# Nanobody variants against a gammaproteobacterial thioredoxin

The target is thioredoxin from Gammaproteobacteria.

Target sequence: MMKQLTSADSLDELLSQHKFSLLYFTASWCGPCKSMSPVVEGLSGMMNGRFNTIKVDVDQVPTSAADYGIRSVPTLMLVKNGEIIDQRVGGVPPQQLMQWLEQLT

Starting nanobody, numbered sequentially rather than by an antibody scheme: QVQLVESGGGSVQAGGSLRLSCAASGKTDTIFLQGWFRQAPGKEREGVAALLVSTGSTYYADSVKGRFTVSLDNAKNTVYLQMNSLKPEDTALYYCAALVSDPSRASGFFSNTYWGQGTQVTVSA

This is the structural model for those sequences.
């Protein structure tokens, strides 16, 4: 299930609660995100128990994007035990995204 | 576009078995991931089992591992969920879902999730 981060949330605390987390940085103006967001949401539900997914809208929570050095959207970051282990910048085809998540979680 | 129709739900005693079916029609060659979700009254919908069409890889929620099996009959465009050793906590409305990629859209990144209408599974003690 995909949680949308708010300014009231602590991203560090959310990441500490799960072995694997997928950070999905996005924005309402992001063209490729329109195609990718449903994919990320569907994969999060179907791969239940493999990772926790956190959606970060860079306009709504700009401090989190800045803290992680995000320079463009969409960006996906895979976090294991609180540490970033890999990332994908830009749109990712659904099957590549699935293979990436399957390999690393 | 894809249409999904579930069947096979019903009532069964704890320890029993049921097999759910999800028949897909439409642009079924665009489906890359198919699976099952469930929602019990007062609870959030959760993923139960899924199958990656290209490799046959399967994924299961921890609560159903070893008891449920998802499979695909490509010739019939039908995904099955075999549910064994059923427990009262498996009682829920079960939905089939398909994640599709439509290369006819402007980019190869377009996708949608399609849902069936749901089929009720009730497991009595």
């Amino acid at each position: 299930m995909m949680k949308q981060l708010t300014s009231a949330d602590s991203l560090d605390e959310l990441l500490s609660q799960h072995k694997f987390s997928l950070l999905y940085f996005t924005a309402s103006w992001c063209g490729p995100c329109k195609s990718m967001s449903p994919v990320v949401e569907g994969l999060s539900g179907m791969m239940n128990g493999r990772f926790n997914t956190i959606k970060v809208d860079v306009d709504q929570v700009p401090t989190s994007a800045a803290d992680y050095g995000i320079r463009s959207v969409p960006t996906l970051m895979l976090v294991k035990n609180g540490e970033i282990i890999d990332q994908r910048v830009g749109g990712v085809p659904p099957q590549q995204l699935m293979q990436w998540l399957e390999q690393l979680t | 576009q894809v249409q999904l129709v579930e069947s096979g739900g019903g009532s069964v005693q704890a320890g029993g078995s049921l097999r759910l079916s999800c028949a897909a029609s439409g642009k079924t060659d665009t489906i890359f991931l198919q699976g099952w979700f469930r929602q019990a009254p007062g609870k959030e919908r959760e993923g139960v089992a899924a199958l990656l069409v290209s490799t046959g890889s399967t994924y299961y929620a921890d609560s159903v591992k070893g008891r449920f099996t998802v499979s695909l009959d490509n010739a019939k465009n039908t995904v099955y969920l075999q549910m064994n050793s059923l427990k009262p906590e498996d009682t829920a409305l079960y939905y089939c879902a398909a994640l599709v990629s439509d290369p006819s859209r402007a980019s190869g990144f377009f996708s949608n999730t399609y849902w069936g209408q749901g089929t009720q599974v009730t497991v009595s003690a």

All structures and outcomes here are computed predictions, and real binding may differ.

## The hydrophobic center

Mutating the binder's leucine 33 to phenylalanine, in CDR1, gives a variant that ranks higher than the starting design. The leucine lies against the target's Met46 and Met98. The ring keeps both and adds Leu43 and Met47, probably filling this nonpolar patch more completely, although the binder's Tyr59 loses touch with Met98. This variant becomes the reference, the best design so far, on which further mutations are made.

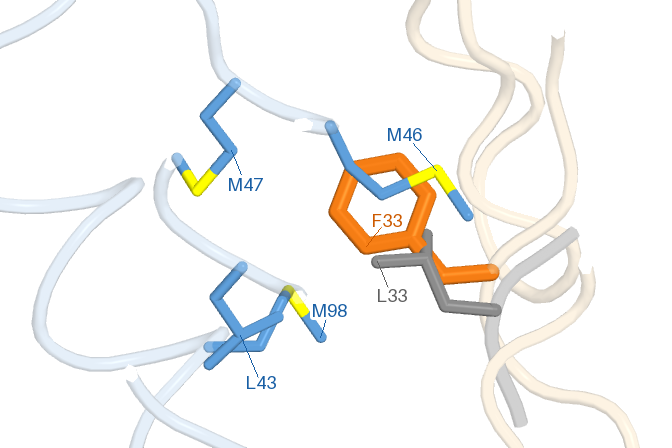
Leucine 33 to phenylalanine beside the target's Leu43, Met46, Met47 and Met98, with the old side chain gray, the new one orange and target residues blue. Throughout, dashed lines are the polar contacts of just the one model drawn; the text counts only contacts that most of the models share.

Leucine 52 to valine in CDR2, together with serine 111 to alanine in CDR3, outperforms the reference in silico. Both smaller side chains keep their target partners, Met98 and Pro94 respectively. The binder's Phe32 now reaches Met98 and its Tyr59 rests against Glu102, while Ser57 gives up a hydrogen bond to that glutamate and Leu99 leaves Met46. The surfaces may settle together better, but neither mutation can be credited alone. Both are carried forward.

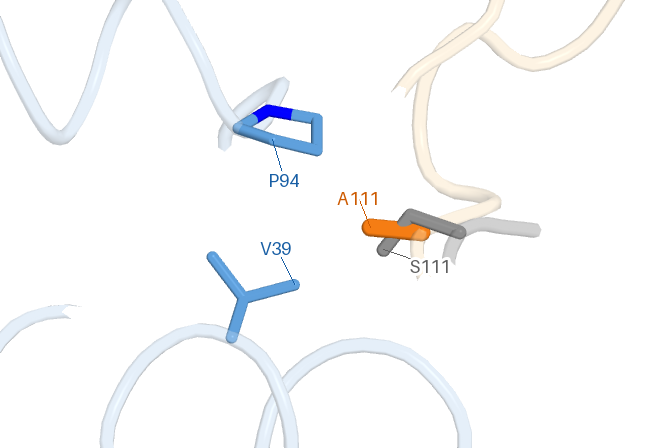
Serine 111 to alanine, with the target's Val39 and Pro94.

With phenylalanine 32 to threonine in CDR1, the design ranks far lower. In the reference, the ring covers the target's Pro94, Gln95 and Met98, at the start of a helix. The variant has no reliably predicted placement on the target, plausibly because a short, partly polar side chain cannot cover that surface. Phe32 stays.

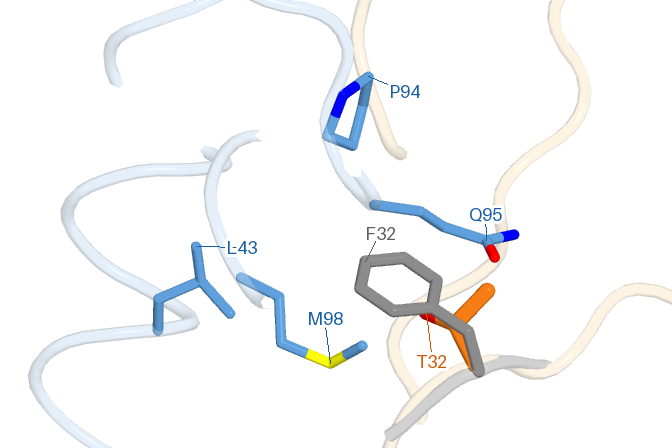
Phenylalanine 32 to threonine, laid onto the earlier design's pose, with the target's Leu43, Pro94, Gln95 and Met98.

Leucine 99 to asparagine, in CDR3, makes the nanobody much less likely to bind, by the model. The leucine meets the target's Leu43, and without it the model finds no convincing complex. Asparagine is similar in size, but its amide needs hydrogen bonds that a leucine neighbor cannot supply, which suggests that this position should be nonpolar.

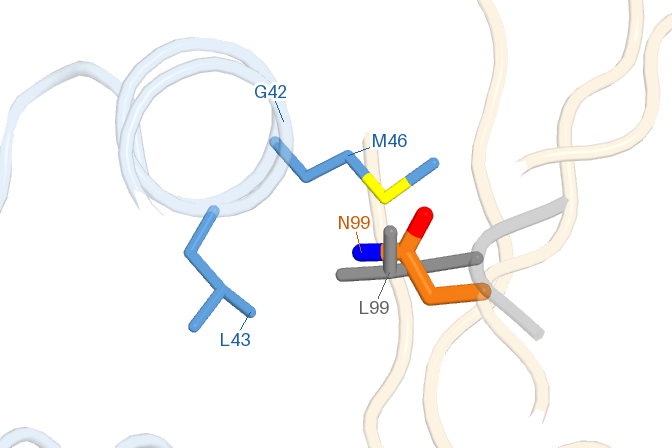
Leucine 99 to asparagine, with the target's Gly42, Leu43 and Met46.

## CDR2 and the neighboring loops

A variant combining glutamine 34 to isoleucine in CDR1 with tyrosine 59 to glutamate in CDR2 ranks far worse than the reference. Gln34 only grazes the target's Met46, whereas Tyr59 lies against the target's Met47, Arg50 and Glu102 and hydrogen-bonds to the last of these. The variant's placement is uncertain. Losing the ring and putting a negative charge near Glu102 is a plausible cause, though the isoleucine may also contribute.

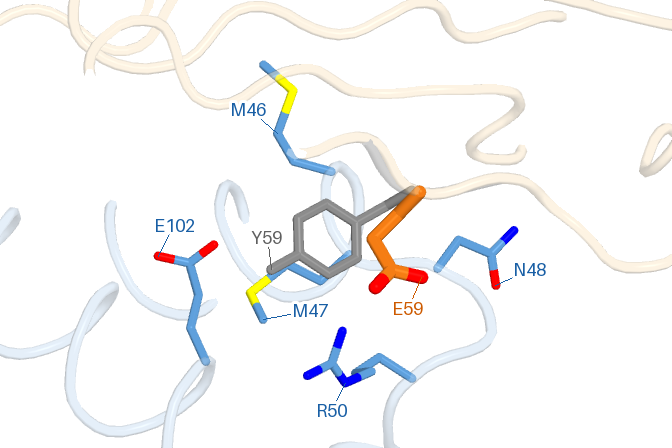
Tyrosine 59 to glutamate, laid onto the earlier design's pose, with the target's Met46, Met47, Asn48, Arg50 and Glu102.

Changing glycine 108 to aspartate in CDR3 leaves the ranking about the same. The glycine brushes the target's Pro93 and Pro94, and the aspartate has no consistent partner, so its charge probably stays in solvent. The binder's Leu99 regains Met46 with no evident benefit. The reference keeps its glycine.

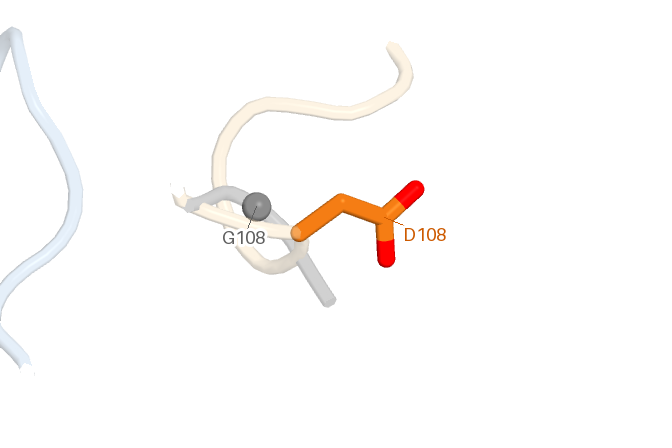
Glycine 108 to aspartate, with no target residue close enough to be drawn.

Tyrosine 59 to leucine, on its own, underperforms by a wide margin in silico. No dependable pose emerges. Leucine is hydrophobic, but it lacks both the flat ring that meets the target's Met47 and Arg50 and the hydroxyl that bonds to Glu102. Hydrophobicity alone therefore seems insufficient here, though the roles of ring and hydroxyl are not separated.

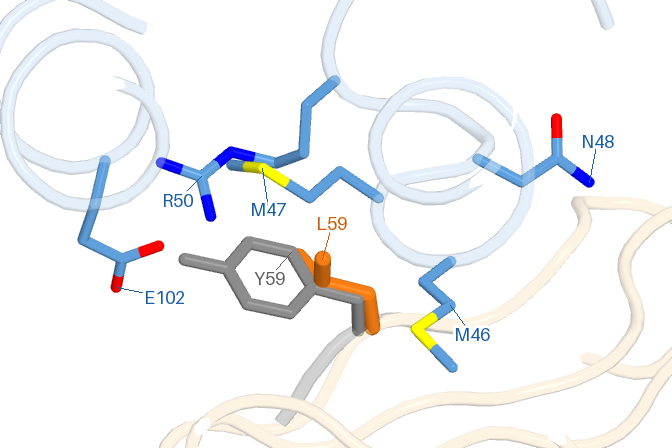
Tyrosine 59 to leucine, with the target's Met46, Met47, Asn48, Arg50 and Glu102.

When serine 101 in CDR3 is mutated to lysine, the variant ranks much lower. The small serine sits against the target's Pro94, and with lysine the model cannot settle on a complex. A long, charged side chain may have too little room here, and proline offers nothing to balance its charge.

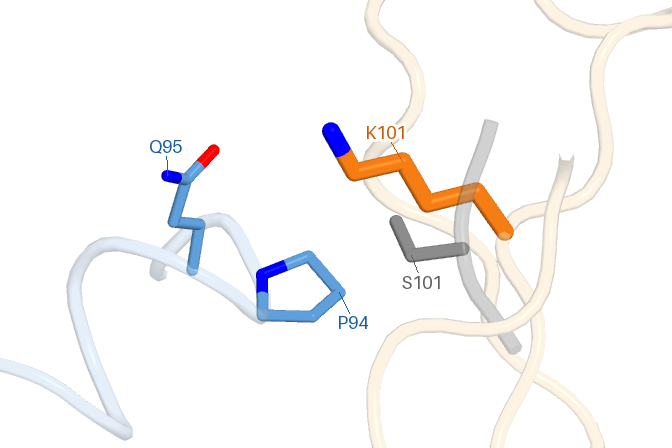
Serine 101 to lysine, with the target's Pro94 and Gln95.

Alanine 50 to isoleucine, in CDR2, also ranks far worse. The alanine's methyl group touches the target's Met46, while the isoleucine variant yields no trustworthy arrangement. Both residues are nonpolar, so size is the likely problem: a branched side chain may crowd the methionine or the binder's own neighboring residues. Ala50 is retained.

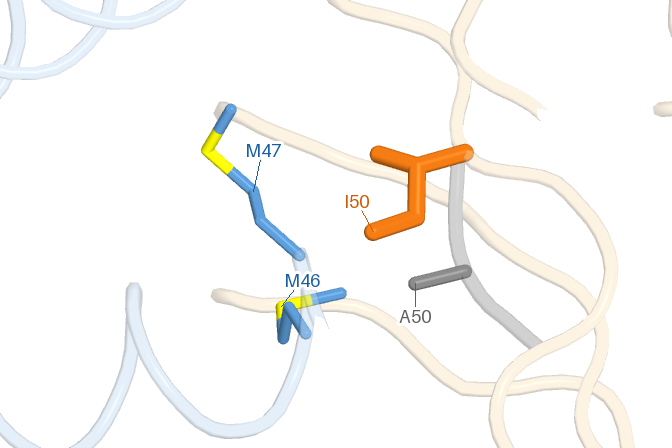
Alanine 50 to isoleucine, with the target's Met46 and Met47.

## Around the target's Pro93 and Pro94

Two CDR3 mutations, serine 101 to arginine and phenylalanine 109 to proline, together leave the design far less likely to bind, by the model. Position 101 trades the target's Pro94 for Gln95. Phe109 covers the target loop of Gly91, Val92 and Pro93, whereas proline keeps the first two, loses Pro93 and picks up Met36. The binder's Leu99 again touches Met46. Weaker coverage of the two target prolines could explain the drop, as could a stiffened CDR3, and the blame cannot be divided.

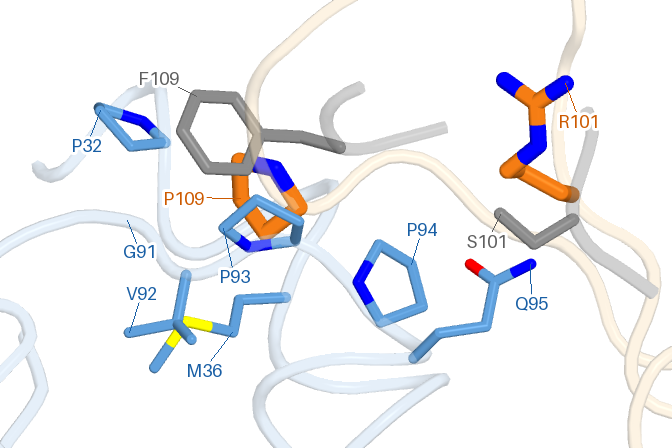
Serine 101 to arginine and phenylalanine 109 to proline, with the target's Pro32, Met36 and the stretch from Gly91 to Gln95.

Pairing phenylalanine 32 to tyrosine with alanine 111 to proline produces a variant that ranks much worse. In the reference both positions touch the target's Pro94, and Phe32 also meets Gln95 and Met98. The variant cannot be placed with confidence. The added hydroxyl may fit poorly in a snug site, or proline may distort the CDR3 backbone. Neither is tested alone.

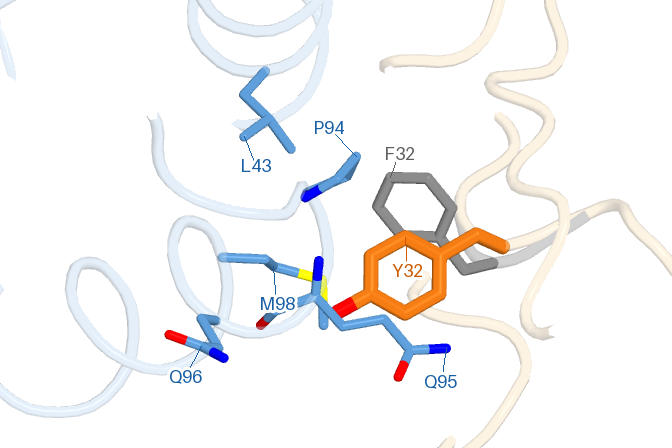
Phenylalanine 32 to tyrosine, with the target's Leu43, Pro94, Gln95, Gln96 and Met98.

Serine 101 to valine with glycine 108 to serine underperforms heavily in silico. Val101 still meets the target's Pro94, but the binder's Ala111 no longer does, and position 108 shifts its faint contact from the target's prolines to Ser35. These small changes do not fully explain so large a drop. Since position 108 tolerates aspartate, suspicion falls on the valine, and every larger residue tried at 101 appears in a much lower-ranking variant.

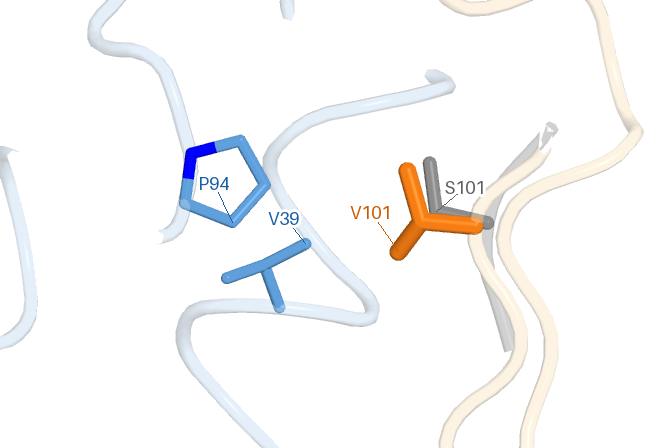
Serine 101 to valine, with the old binder laid onto the new pose and the target's Val39 and Pro94 drawn.

## The CDR3 rim and the methionine patch

Threonine 113 to leucine, near the end of CDR3, ranks better than the reference. Threonine only skims the target's Gly42, while leucine rests on both Gly42 and Pro38, a helical turn apart. Glycine's lack of a side chain leaves an open spot on the helix that a longer nonpolar residue can plausibly cover. The binder's Leu99 also regains Met46, but that contact comes and goes without tracking the outcomes. Leu113 joins the reference.

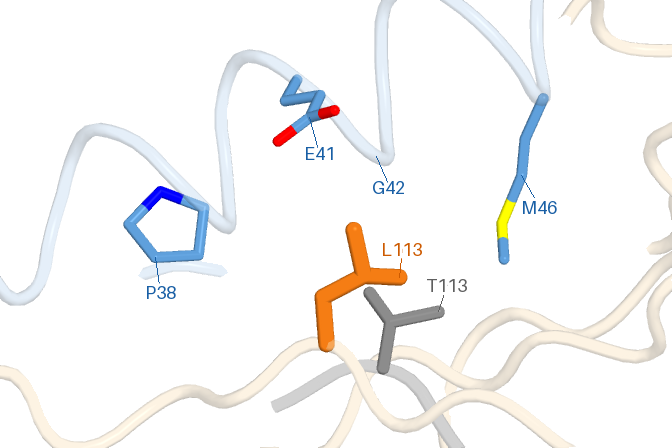
Threonine 113 to leucine, with the target's Pro38, Glu41, Gly42 and Met46.

Phenylalanine 33 to tyrosine, combined with tyrosine 59 to glutamate, ranks far lower. The model offers no reliable complex to compare with the reference, where Phe33 sits among the target's Leu43, Met46, Met47 and Met98 and Tyr59 bonds to Glu102. A hydroxyl may be costly in that nonpolar patch. However, every variant lacking Tyr59 fares badly, so this result says little about Tyr33 itself.

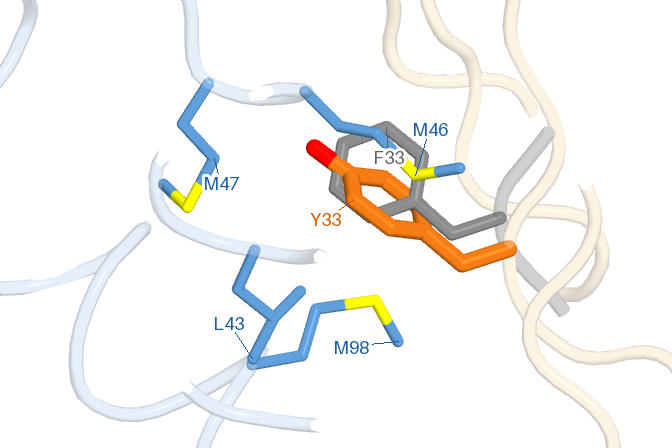
Phenylalanine 33 to tyrosine, with the target's Leu43, Met46, Met47 and Met98.

Mutating asparagine 112 to glutamate in CDR3 makes the design less likely to bind, by the model. Neither side chain has a lasting contact with the target, but the adjacent Leu113 loses its hold on the target's Pro38. The effect may be indirect, through the shape of the loop. Asn112 stays.

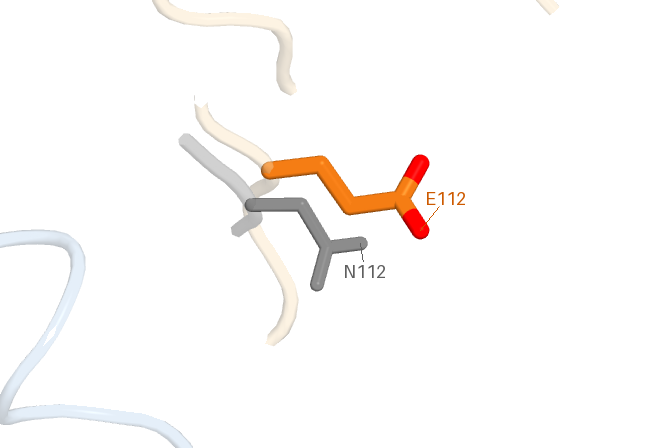
Asparagine 112 to glutamate, with no target residue near enough to be shown.

The CDR3 mutation proline 103 to tyrosine outperforms the reference in silico. The proline has no consistent target partner, whereas tyrosine lies against the target's Pro93, a pairing in which an aromatic face often suits the proline ring. Contacts also shift elsewhere: the binder's Phe33 gains Gly42 and loses Met47 and Met98, while the target's Met46 gains Val52 and Tyr59 and loses Phe37. The improvement may reflect the new contact, this resettling or both. Tyr103 is kept.

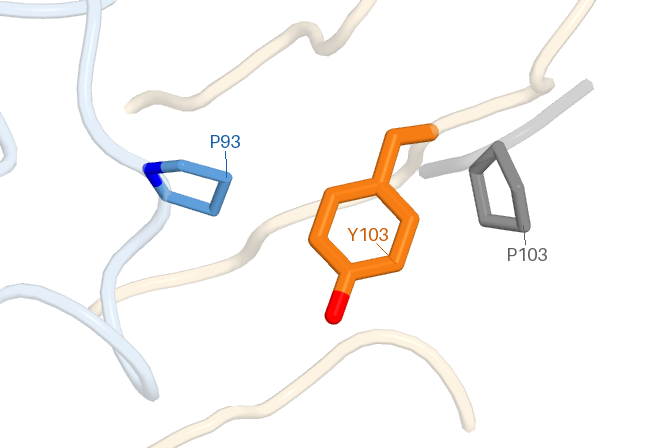
Proline 103 to tyrosine, with the old binder laid onto the new pose and the target's Pro93 drawn.

## The whole interface

The best design overall carries Phe33, Val52, Tyr103, Ala111 and Leu113. It ranks far higher than the starting nanobody, and its interface is predicted with confidence.

Final sequence: QVQLVESGGGSVQAGGSLRLSCAASGKTDTIFFQGWFRQAPGKEREGVAALVVSTGSTYYADSVKGRFTVSLDNAKNTVYLQMNSLKPEDTALYYCAALVSDYSRASGFFANLYWGQGTQVTVSA

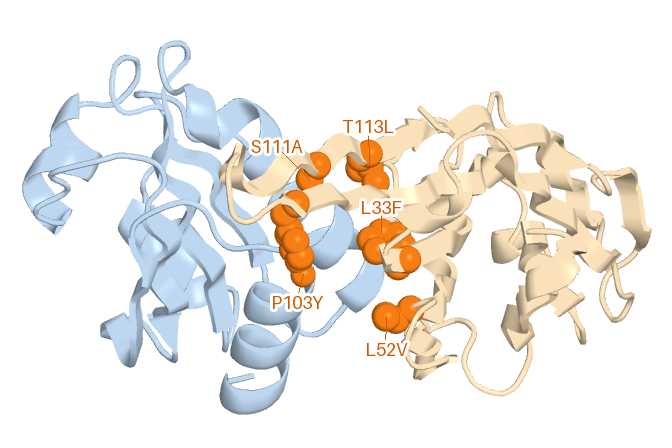
The whole final complex, with the target pale blue, the binder pale orange and side chains that differ from the start as orange spheres.

The predictions favor a binder that covers the target's mostly nonpolar surface from Pro38 to Met47 and from Gly91 to Met98. At the center they favor phenylalanine at binder position 32, against Leu43, Pro94, Gln95 and Met98, and at 33, against Gly42, Leu43 and Met46. Position 99 suits a leucine, which in the final design meets Pro38, Val39, Leu43 and Pro94. Position 59 suits a tyrosine, which lies on Met46 and Met47 and hydrogen-bonds to Glu102.

At the rim, the model prefers leucine at 113, over the target's Pro38, Glu41 and Gly42, and tyrosine at 103, on Pro93. The binder's Phe109 also covers the Gly91 to Pro93 loop, though it is never mutated alone. Backbone hydrogen bonds complete the modelled interface, linking the binder's Phe109 and Ala111 to the target's Ser35 and its framework Gly47 to Asn48.

Small side chains are favored at binder positions 50 and 101, facing Met46 and Pro94, while Val52 and Ala111 are supported only as a pair. The predictions argue against adding bulk at 50 or 101, putting small polar residues at 32 or 99, replacing Tyr59, or placing glutamate at 112. Both variants that introduce a proline into CDR3 also rank far lower, although each carries a second mutation.